Q: The target is a nucleotidyltransferase from Mobiluncus, possibly just one domain of it.
Target: MQERLLRPLQEKPRETLKRNLDKVRAFLDCAHVTHPRVFGSVAQGEDRVDSDIDFLVVLPEGIGLMGKNRIREGLEDILGVPVDVVSDTPFTAGALDQARSEAVELGRIA
Starting binder: SRYALMMALDRLFKDESKITEDNVVSIFKKYLPHLSEDILREYARRLIEGYRRKIKPFMDVFDELIEYARSQ

Predicted structure:
């Protein structure tokens, strides 16, 4: 009876990120990913239990398609929720205006 | 082959200055010559957007293209 009353509520991705922030930082640092930011619903406090976590980052030079996908998969493995990774590059400047305007530094999600 | 196409795309995408619709279509034409240029351009746009934006991971778009190419 008491165990049923103590069942956790389903966690939103923002809380999942906060809990795993040290692991996320360590992973990104080992992968040479810099300036990690979050945007979208998590950054705006509008995330739902089924929301993705959207990262805006600077990827190492020459990482390619497979390297970028490995970063995304590594974050998903840590967090257990869907993740998207967006590269902040000068070649996509106009396309990233919305993401940059929404972006919150990873350290400020806590 | 699918592997050869993926490796050619990966080499292209390692130099972001070379990531253009025309360059991706040129690679597609080498490996998927039976598909129309209009179809190849649409997939090229989707692959580049997936690489640079919040849209589905690149691998999902690539797998969709391969499945479509097999059906033709």
């Amino acid at each position: 009876m008491q165990e049923r009353l103590l069942r956790p509520l389903q966690e939103k991705p923002r809380e999942t990120l906060k809990r795993n922030l040290d692991k996320v930082r360590a992973f990104l640092d080992c992968a040479h990913v810099t300036h990690p930011r979050v945007f979208g619903s998590v950054a705006q406090g509008e995330d739902r239990v089924d929301s993705d976590i959207d990262f805006l980052v600077v990827l190492p030079e020459g990482i390619g398609l497979m390297g970028k996908n490995r970063i995304r998969e590594g974050l998903e493995d840590i967090l257990g929720v869907p993740v998207d990774v967006v590269s902040d590059t000068p070649f996509t400047a106009g396309a990233l205006d919305q993401a940059r305007s929404e972006a919150v530094e990873l350290g400020r999600i806590a | 082959s699918r592997y050869a196409l993926m490796m050619a795309l990966d080499r292209l995408f390692k130099d972001e200055s070379k990531i253009t619709e025309d360059n991706v279509v040129s690679i597609f034409k080498k490996y998927l010559p039976h598909l129309s240029e209009d179809i190849l351009r649409e997939y090229a746009r989707r692959l580049i957007e997936g690489y640079r934006r919040k849209i589905k991971p690149f691998m999902d778009v690539f797998d969709e293209l391969i499945e479509y190419a097999r059906s033709q």
How does this 72-residue minibinder sit?

A: The structures and every shift in binding are computed, with no experimental confirmation. Binder F13, Y51 and F58 gather around target L65, while D10 hydrogen-bonds to the backbone of target L65 and M66. Binder E16, R52 and R53 meet target F91, T92 and A95 respectively, and K54 forms a salt bridge with target D54. Residues are the binder's unless I say target, and the parent is the best design so far.

Q: What does D10N+R53L do?

A: The modelled interaction gets much weaker, and no reliable pose remains. In helix 1, D10 loses the charge suited to accepting backbone hydrogen bonds. In helix 3, R53, beside target A95, turns hydrophobic. Either could be responsible.

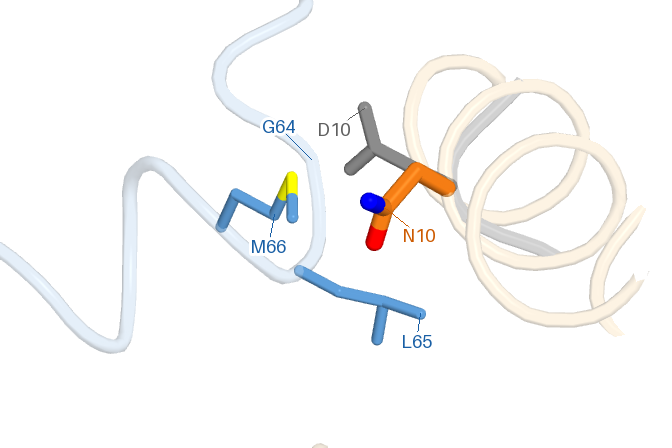
D10N near target L65 and M66, overlaid on the parent's pose, with the old side chain gray, the new one orange and target residues blue. Dashes in these pictures mark polar contacts in a single prediction; only those that persist from model to model count as bonds in the text.

Q: And K14L+S17D?

A: Predicted binding weakens sharply, leaving the placement uncertain. K14 in helix 1 rests on target G62 in the parent, while loop residue S17 only grazes target F91. Those light contacts don't explain such a drop.

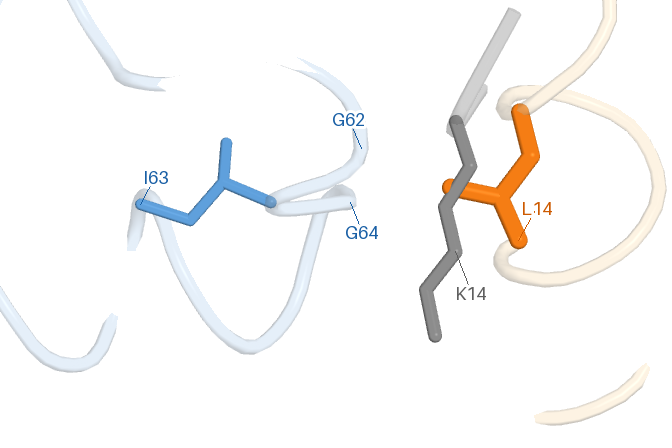
K14L beside target G62, I63 and G64.

Q: What about E16D+E42I?

A: This mutant's modelled interaction is weaker. The shorter D16 still lies against target F91, and position 42 in helix 3 has no lasting target contact either way, so the cause is unclear.

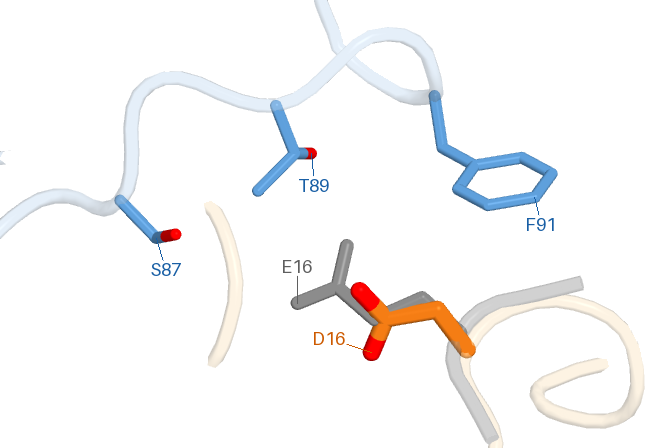
E16D with target S87, T89 and F91.

Q: How does K14D+S17L fare?

A: The modelled interaction becomes far weaker, with no dependable pose. The charge near target G62 is reversed, and a small polar loop residue becomes bulky. The same two positions changed earlier, so I can't separate their roles.

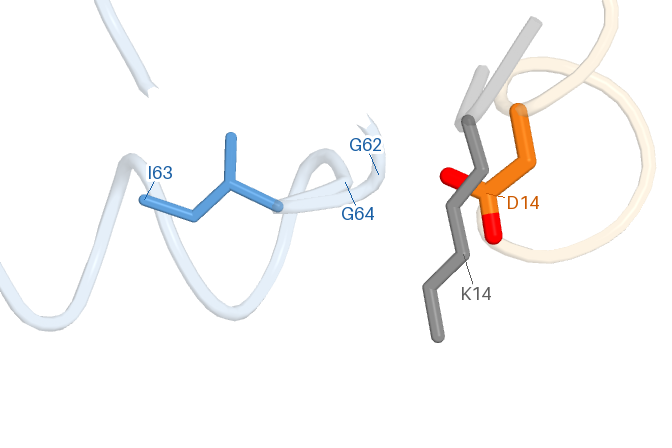
K14D next to target G62, I63 and G64.

Q: And K14F+M59L?

A: It weakens the modelled interaction. F14 sits on target G64 instead of G62, and glycine offers a ring little to grip. In helix 4, L59 brushes target N69, as methionine did, plus target R72.

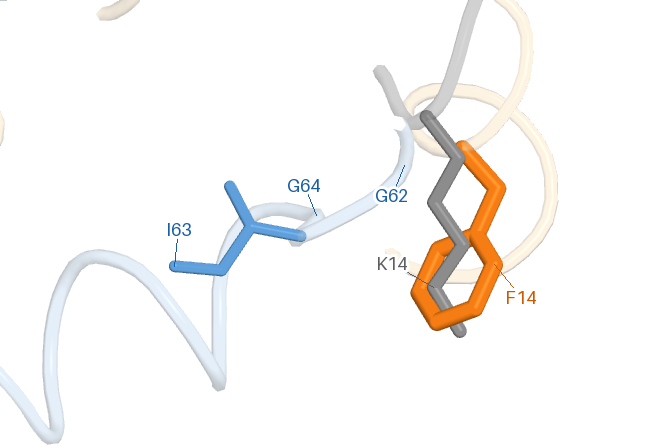
K14F alongside target G62, I63 and G64.

Q: What happens with Y51M+R53K?

A: Predicted binding is much weaker, and the pose becomes unreliable. The parent's Y51, in helix 3, covers target L65 and K68, with a backbone hydrogen bond to the latter. Losing its ring could matter, as could changing the arginine at target A95.

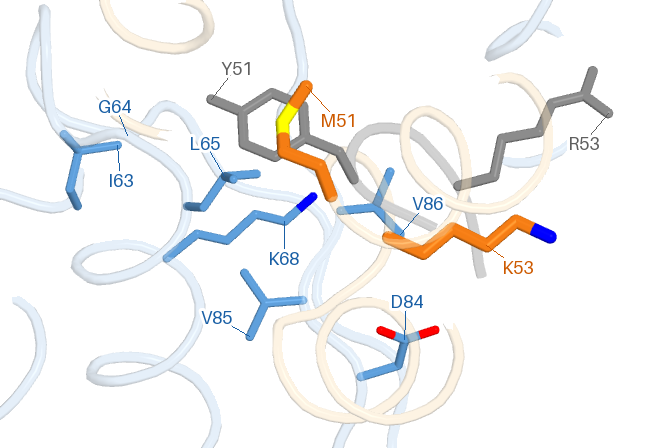
Y51M+R53K overlaid on the parent's pose, near target L65, K68 and D84 to V86.

Q: And E16I+P57E?

A: A large weakening is predicted, without a settled pose. The glutamate by target F91 becomes branched and nonpolar. P57 has no stable target contact, but removing a proline early in helix 4 might alter the binder's shape.

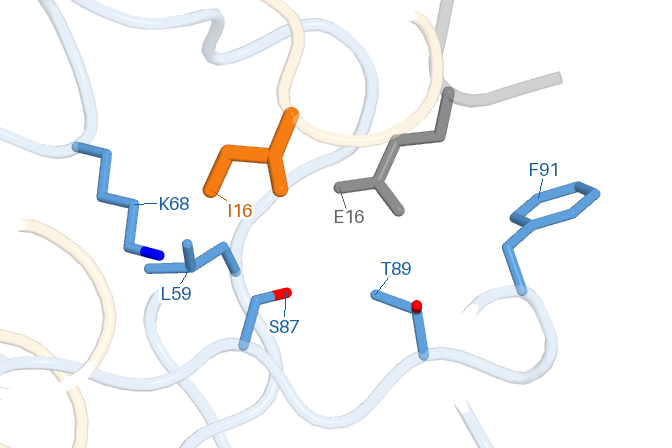
E16I overlaid on the parent's pose, near target K68, T89 and F91.

Q: What does G50A+K54G+R70A give?

A: The modelled interaction gets stronger, and this mutant becomes the parent. Loop residue 54 gives up its salt bridge to target D54 and, as glycine, skims target K68 and the D84 to V86 strand. I55 gains contact with target L65, and K56 with target D52 and D84, though Y51 loses its hydrogen bond. A50 in helix 3 and A70 in helix 4 make no lasting contact. Glycine may let the loop settle against the strand, but no swap is isolated.

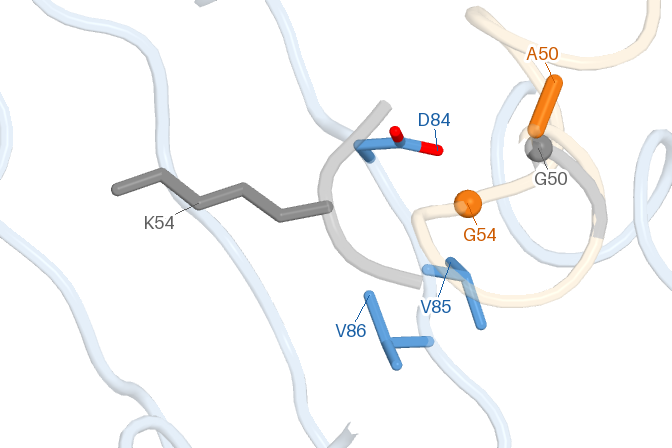
K54G and G50A near target D84, V85 and V86, with the old binder overlaid on the new pose.

Q: How about K14E+E16H+K56M?

A: Predicted strength is essentially unchanged, so the parent stays. M56, in helix 4, loses the salt bridge to target D52 but keeps a backbone hydrogen bond to target D84 and meets target R72. E14 only brushes target G62, H16 adds target T89, and I19, Y51 and R52 reach target F91. Gains may offset losses.

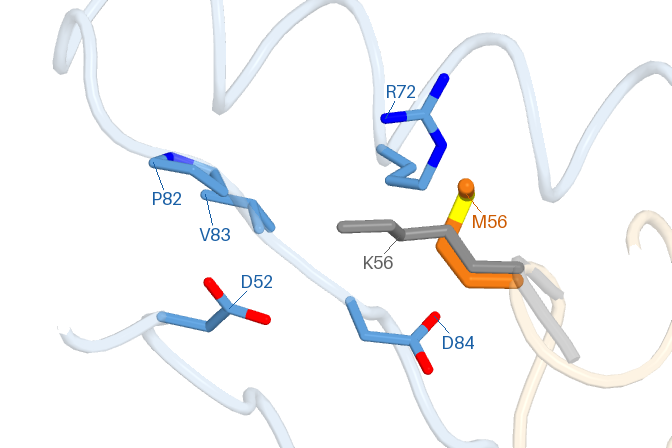
K56M among target D52, R72 and D84.

Q: And D10L+F13I?

A: The modelled interaction weakens greatly, and no pose is convincing. Leucine's side chain cannot hydrogen-bond to the target backbone at L65 and M66, and helix 1 also loses its ring against target L65.

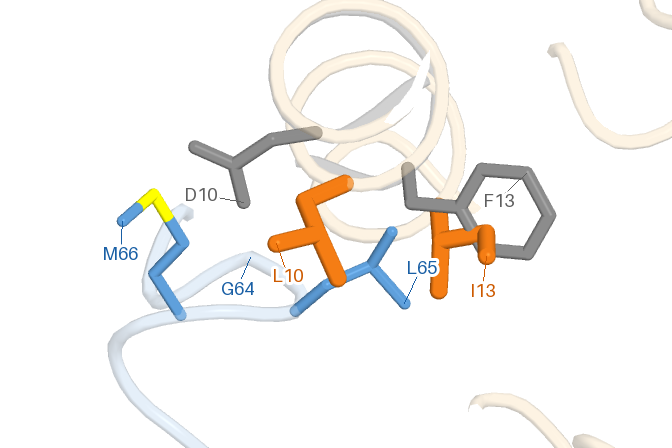
D10L+F13I overlaid on the parent's pose, by target G64, L65 and M66.

Q: What about D10M+F58W?

A: Binding is predicted to be far weaker, with the placement unresolved. Methionine is a poor substitute for aspartate's hydrogen bonding, and tryptophan in helix 4 may crowd target L65, where F58 fits.

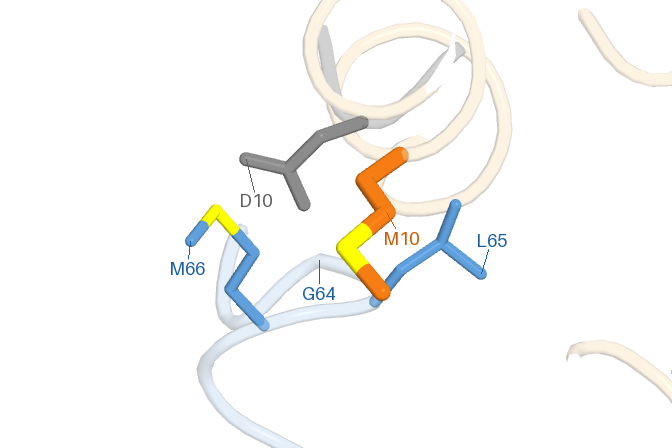
D10M overlaid on the parent's pose, near target L65 and M66.

Q: And D10S+Y51D?

A: This gives a much weaker modelled interaction and no trustworthy pose. Serine can hydrogen-bond but is short and neutral, while D51 replaces a ring with a charge beside the greasy target L65.

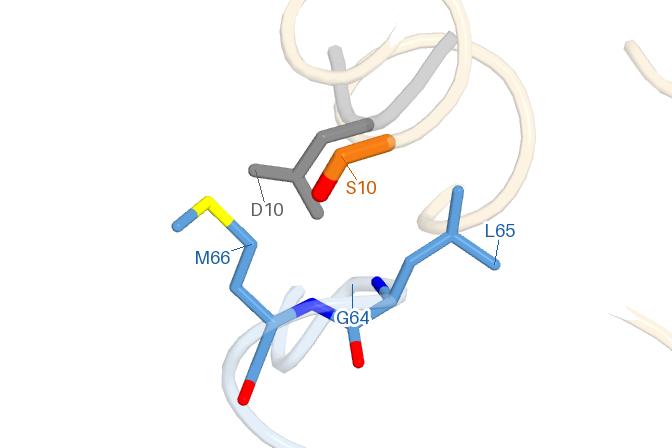
D10S overlaid on the parent's pose, beside target G64, L65 and M66.

Q: What does E16P+I55V do?

A: The modelled interaction gets weaker. P16 still meets target F91, but the smaller V55, in helix 4, no longer reaches target L65. Helix 1 seems to shift: D10 loses its hold on target M66, which Y3 and M6 now touch, and K14 leaves target G62.

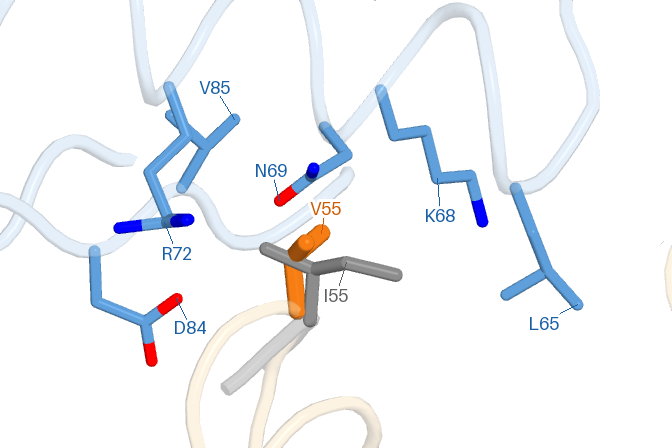
I55V among target L65, K68, N69, R72, D84 and V85.

Q: And K14L+I55Q?

A: Modelled strength holds about level, and the parent stays. L14 keeps the contact with target G62. Q55 loses target L65 but pairs backbone to backbone with target V85. E16 gains a hydrogen bond to target T89, while K56 loses its salt bridge. K14L is tolerated here, which casts suspicion on S17D earlier, although the parent differs.

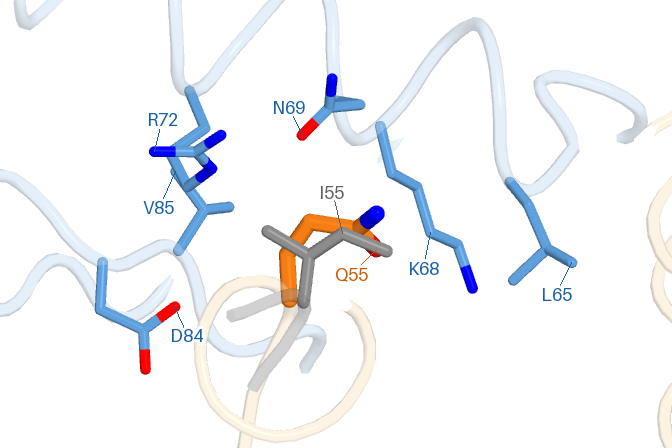
I55Q with target L65, K68, N69, R72, D84 and V85.

Q: How does M7K+F58K turn out?

A: Much weaker binding is predicted, with no credible pose. M7 in helix 1 lies on target M66, and F58 on target L65. Lysines there would probably bury charge against a hydrophobic patch.

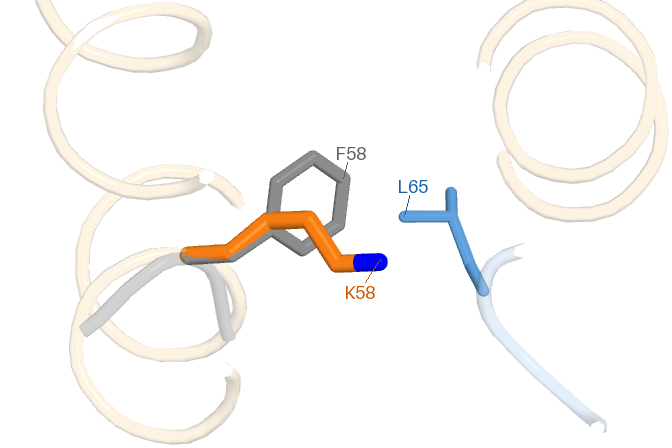
F58K overlaid on the parent's pose, next to target L65.

Q: And M6G+E16D+I55V?

A: The modelled interaction weakens substantially. D16 stays on target F91. V55 again loses target L65, despite pairing with target V85, and K56 loses its salt bridge. M6 only grazed target L65, and G6 grazes target M66, but glycine may loosen helix 1. Contacts alone don't explain the size of the drop.

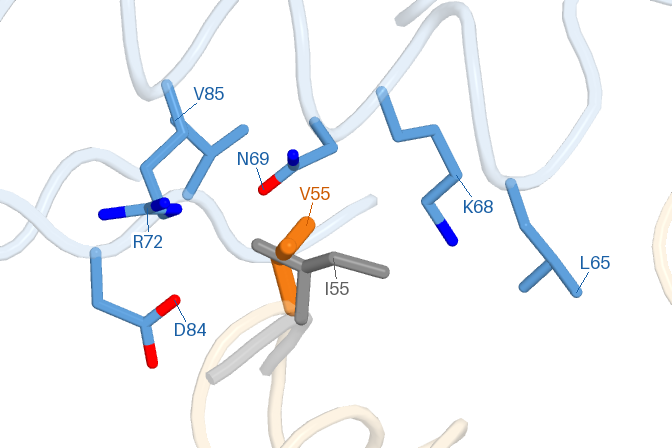
I55V near target L65, K68, R72 and V85.

Q: What about Y51L+K56R?

A: The modelled interaction gets much stronger, making this the parent. L51 touches both target L65 and F91, plausibly linking two hydrophobic patches. R56 keeps the contacts with target D52 and D84, though it brings its charge close to target R72. E16 also hydrogen-bonds to target T89, and I19 meets target F91.

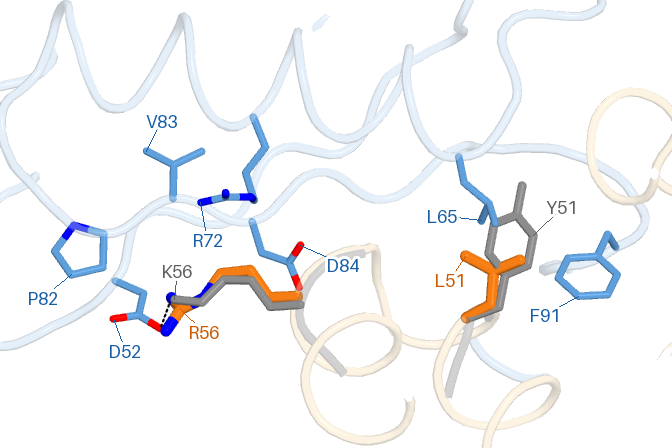
K56R and Y51L with target D52, L65, R72, D84 and F91.

Q: And D10Y+R56L?

A: Predicted binding becomes far weaker, and the pose is in doubt. L56 cannot form a salt bridge with target D52, but a mutant with M56 coped without one. The likelier culprit is bulky tyrosine replacing D10 at the backbone of target L65 and M66.

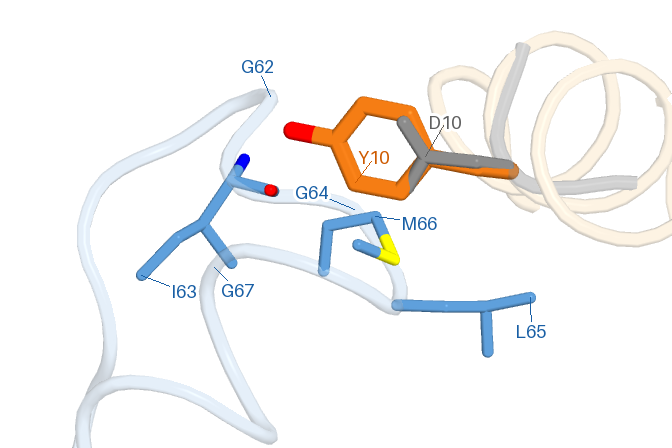
D10Y overlaid on the parent's pose, along target G62 to G67.

Q: What does I19V+R56K do?

A: It strengthens the modelled interaction and is carried forward. Loop residue V19 stays on target F91. The restored K56 keeps its contacts with target D84 but has neither the salt bridge to target D52 nor the close like charge at target R72, so eased repulsion may contribute. M6 settles on target L65 and I55 on target V85, while E16 touches target T89 less.

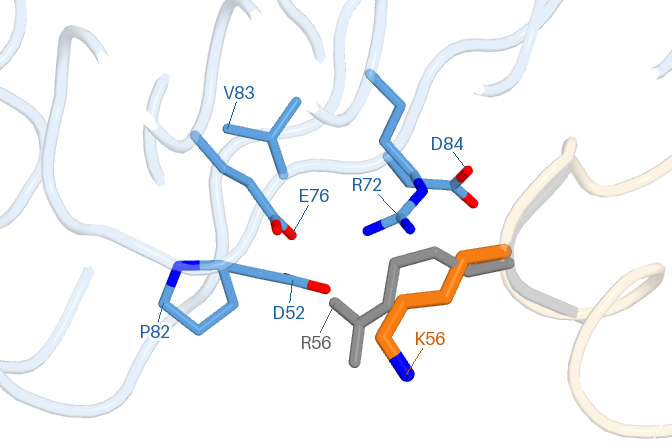
R56K among target D52, R72, E76 and D84.

Q: Which design is best overall?

A: That one, which is the start with I19V+G50A+Y51L+K54G+R70A. Its predicted interaction is far stronger than the start's, and its modelled interface is confident.
Final binder: SRYALMMALDRLFKDESKVTEDNVVSIFKKYLPHLSEDILREYARRLIEALRRGIKPFMDVFDELIEYAASQ

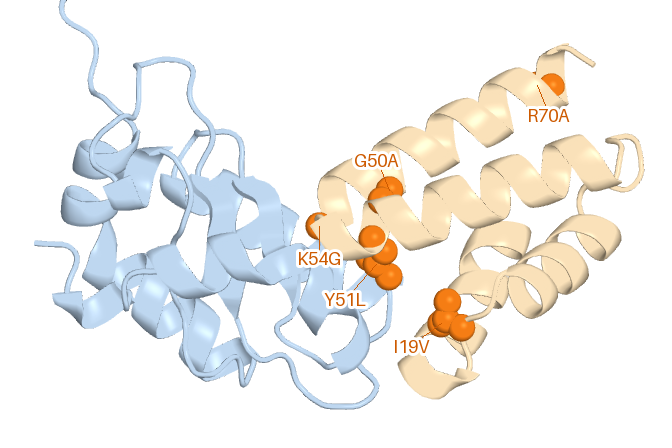
The final complex, with the target pale blue, the binder pale orange and side chains that differ from the start as orange spheres.

Q: So what does this target want from a binder?

A: The predictions favor aspartate at position 10, apparently capping the exposed backbone where the target's helix begins at L65 and M66. Every mutant replacing it lost a reliable pose, though each carried another swap. Around it they favor hydrophobic cover: M6 and M7 on target M66, and F13, L51, I55 and F58 on target L65.

Target F91 is the other hydrophobic anchor, met by V19, I48 and L51, with R52 hydrogen-bonding to its backbone. Nearby, the long, acidic E16 reaches target K68 and T89. Glycine at 54 accompanies a close fit to the target's strand, where I55 and K56 make backbone hydrogen bonds. Salt bridges to target D52 and D54 appear dispensable.

With the caution that swaps came in groups, the predictions argue against replacing D10 or S17, putting charges at 7, 51 or 58, shortening E16 or I55, and placing glycine at 6 in helix 1.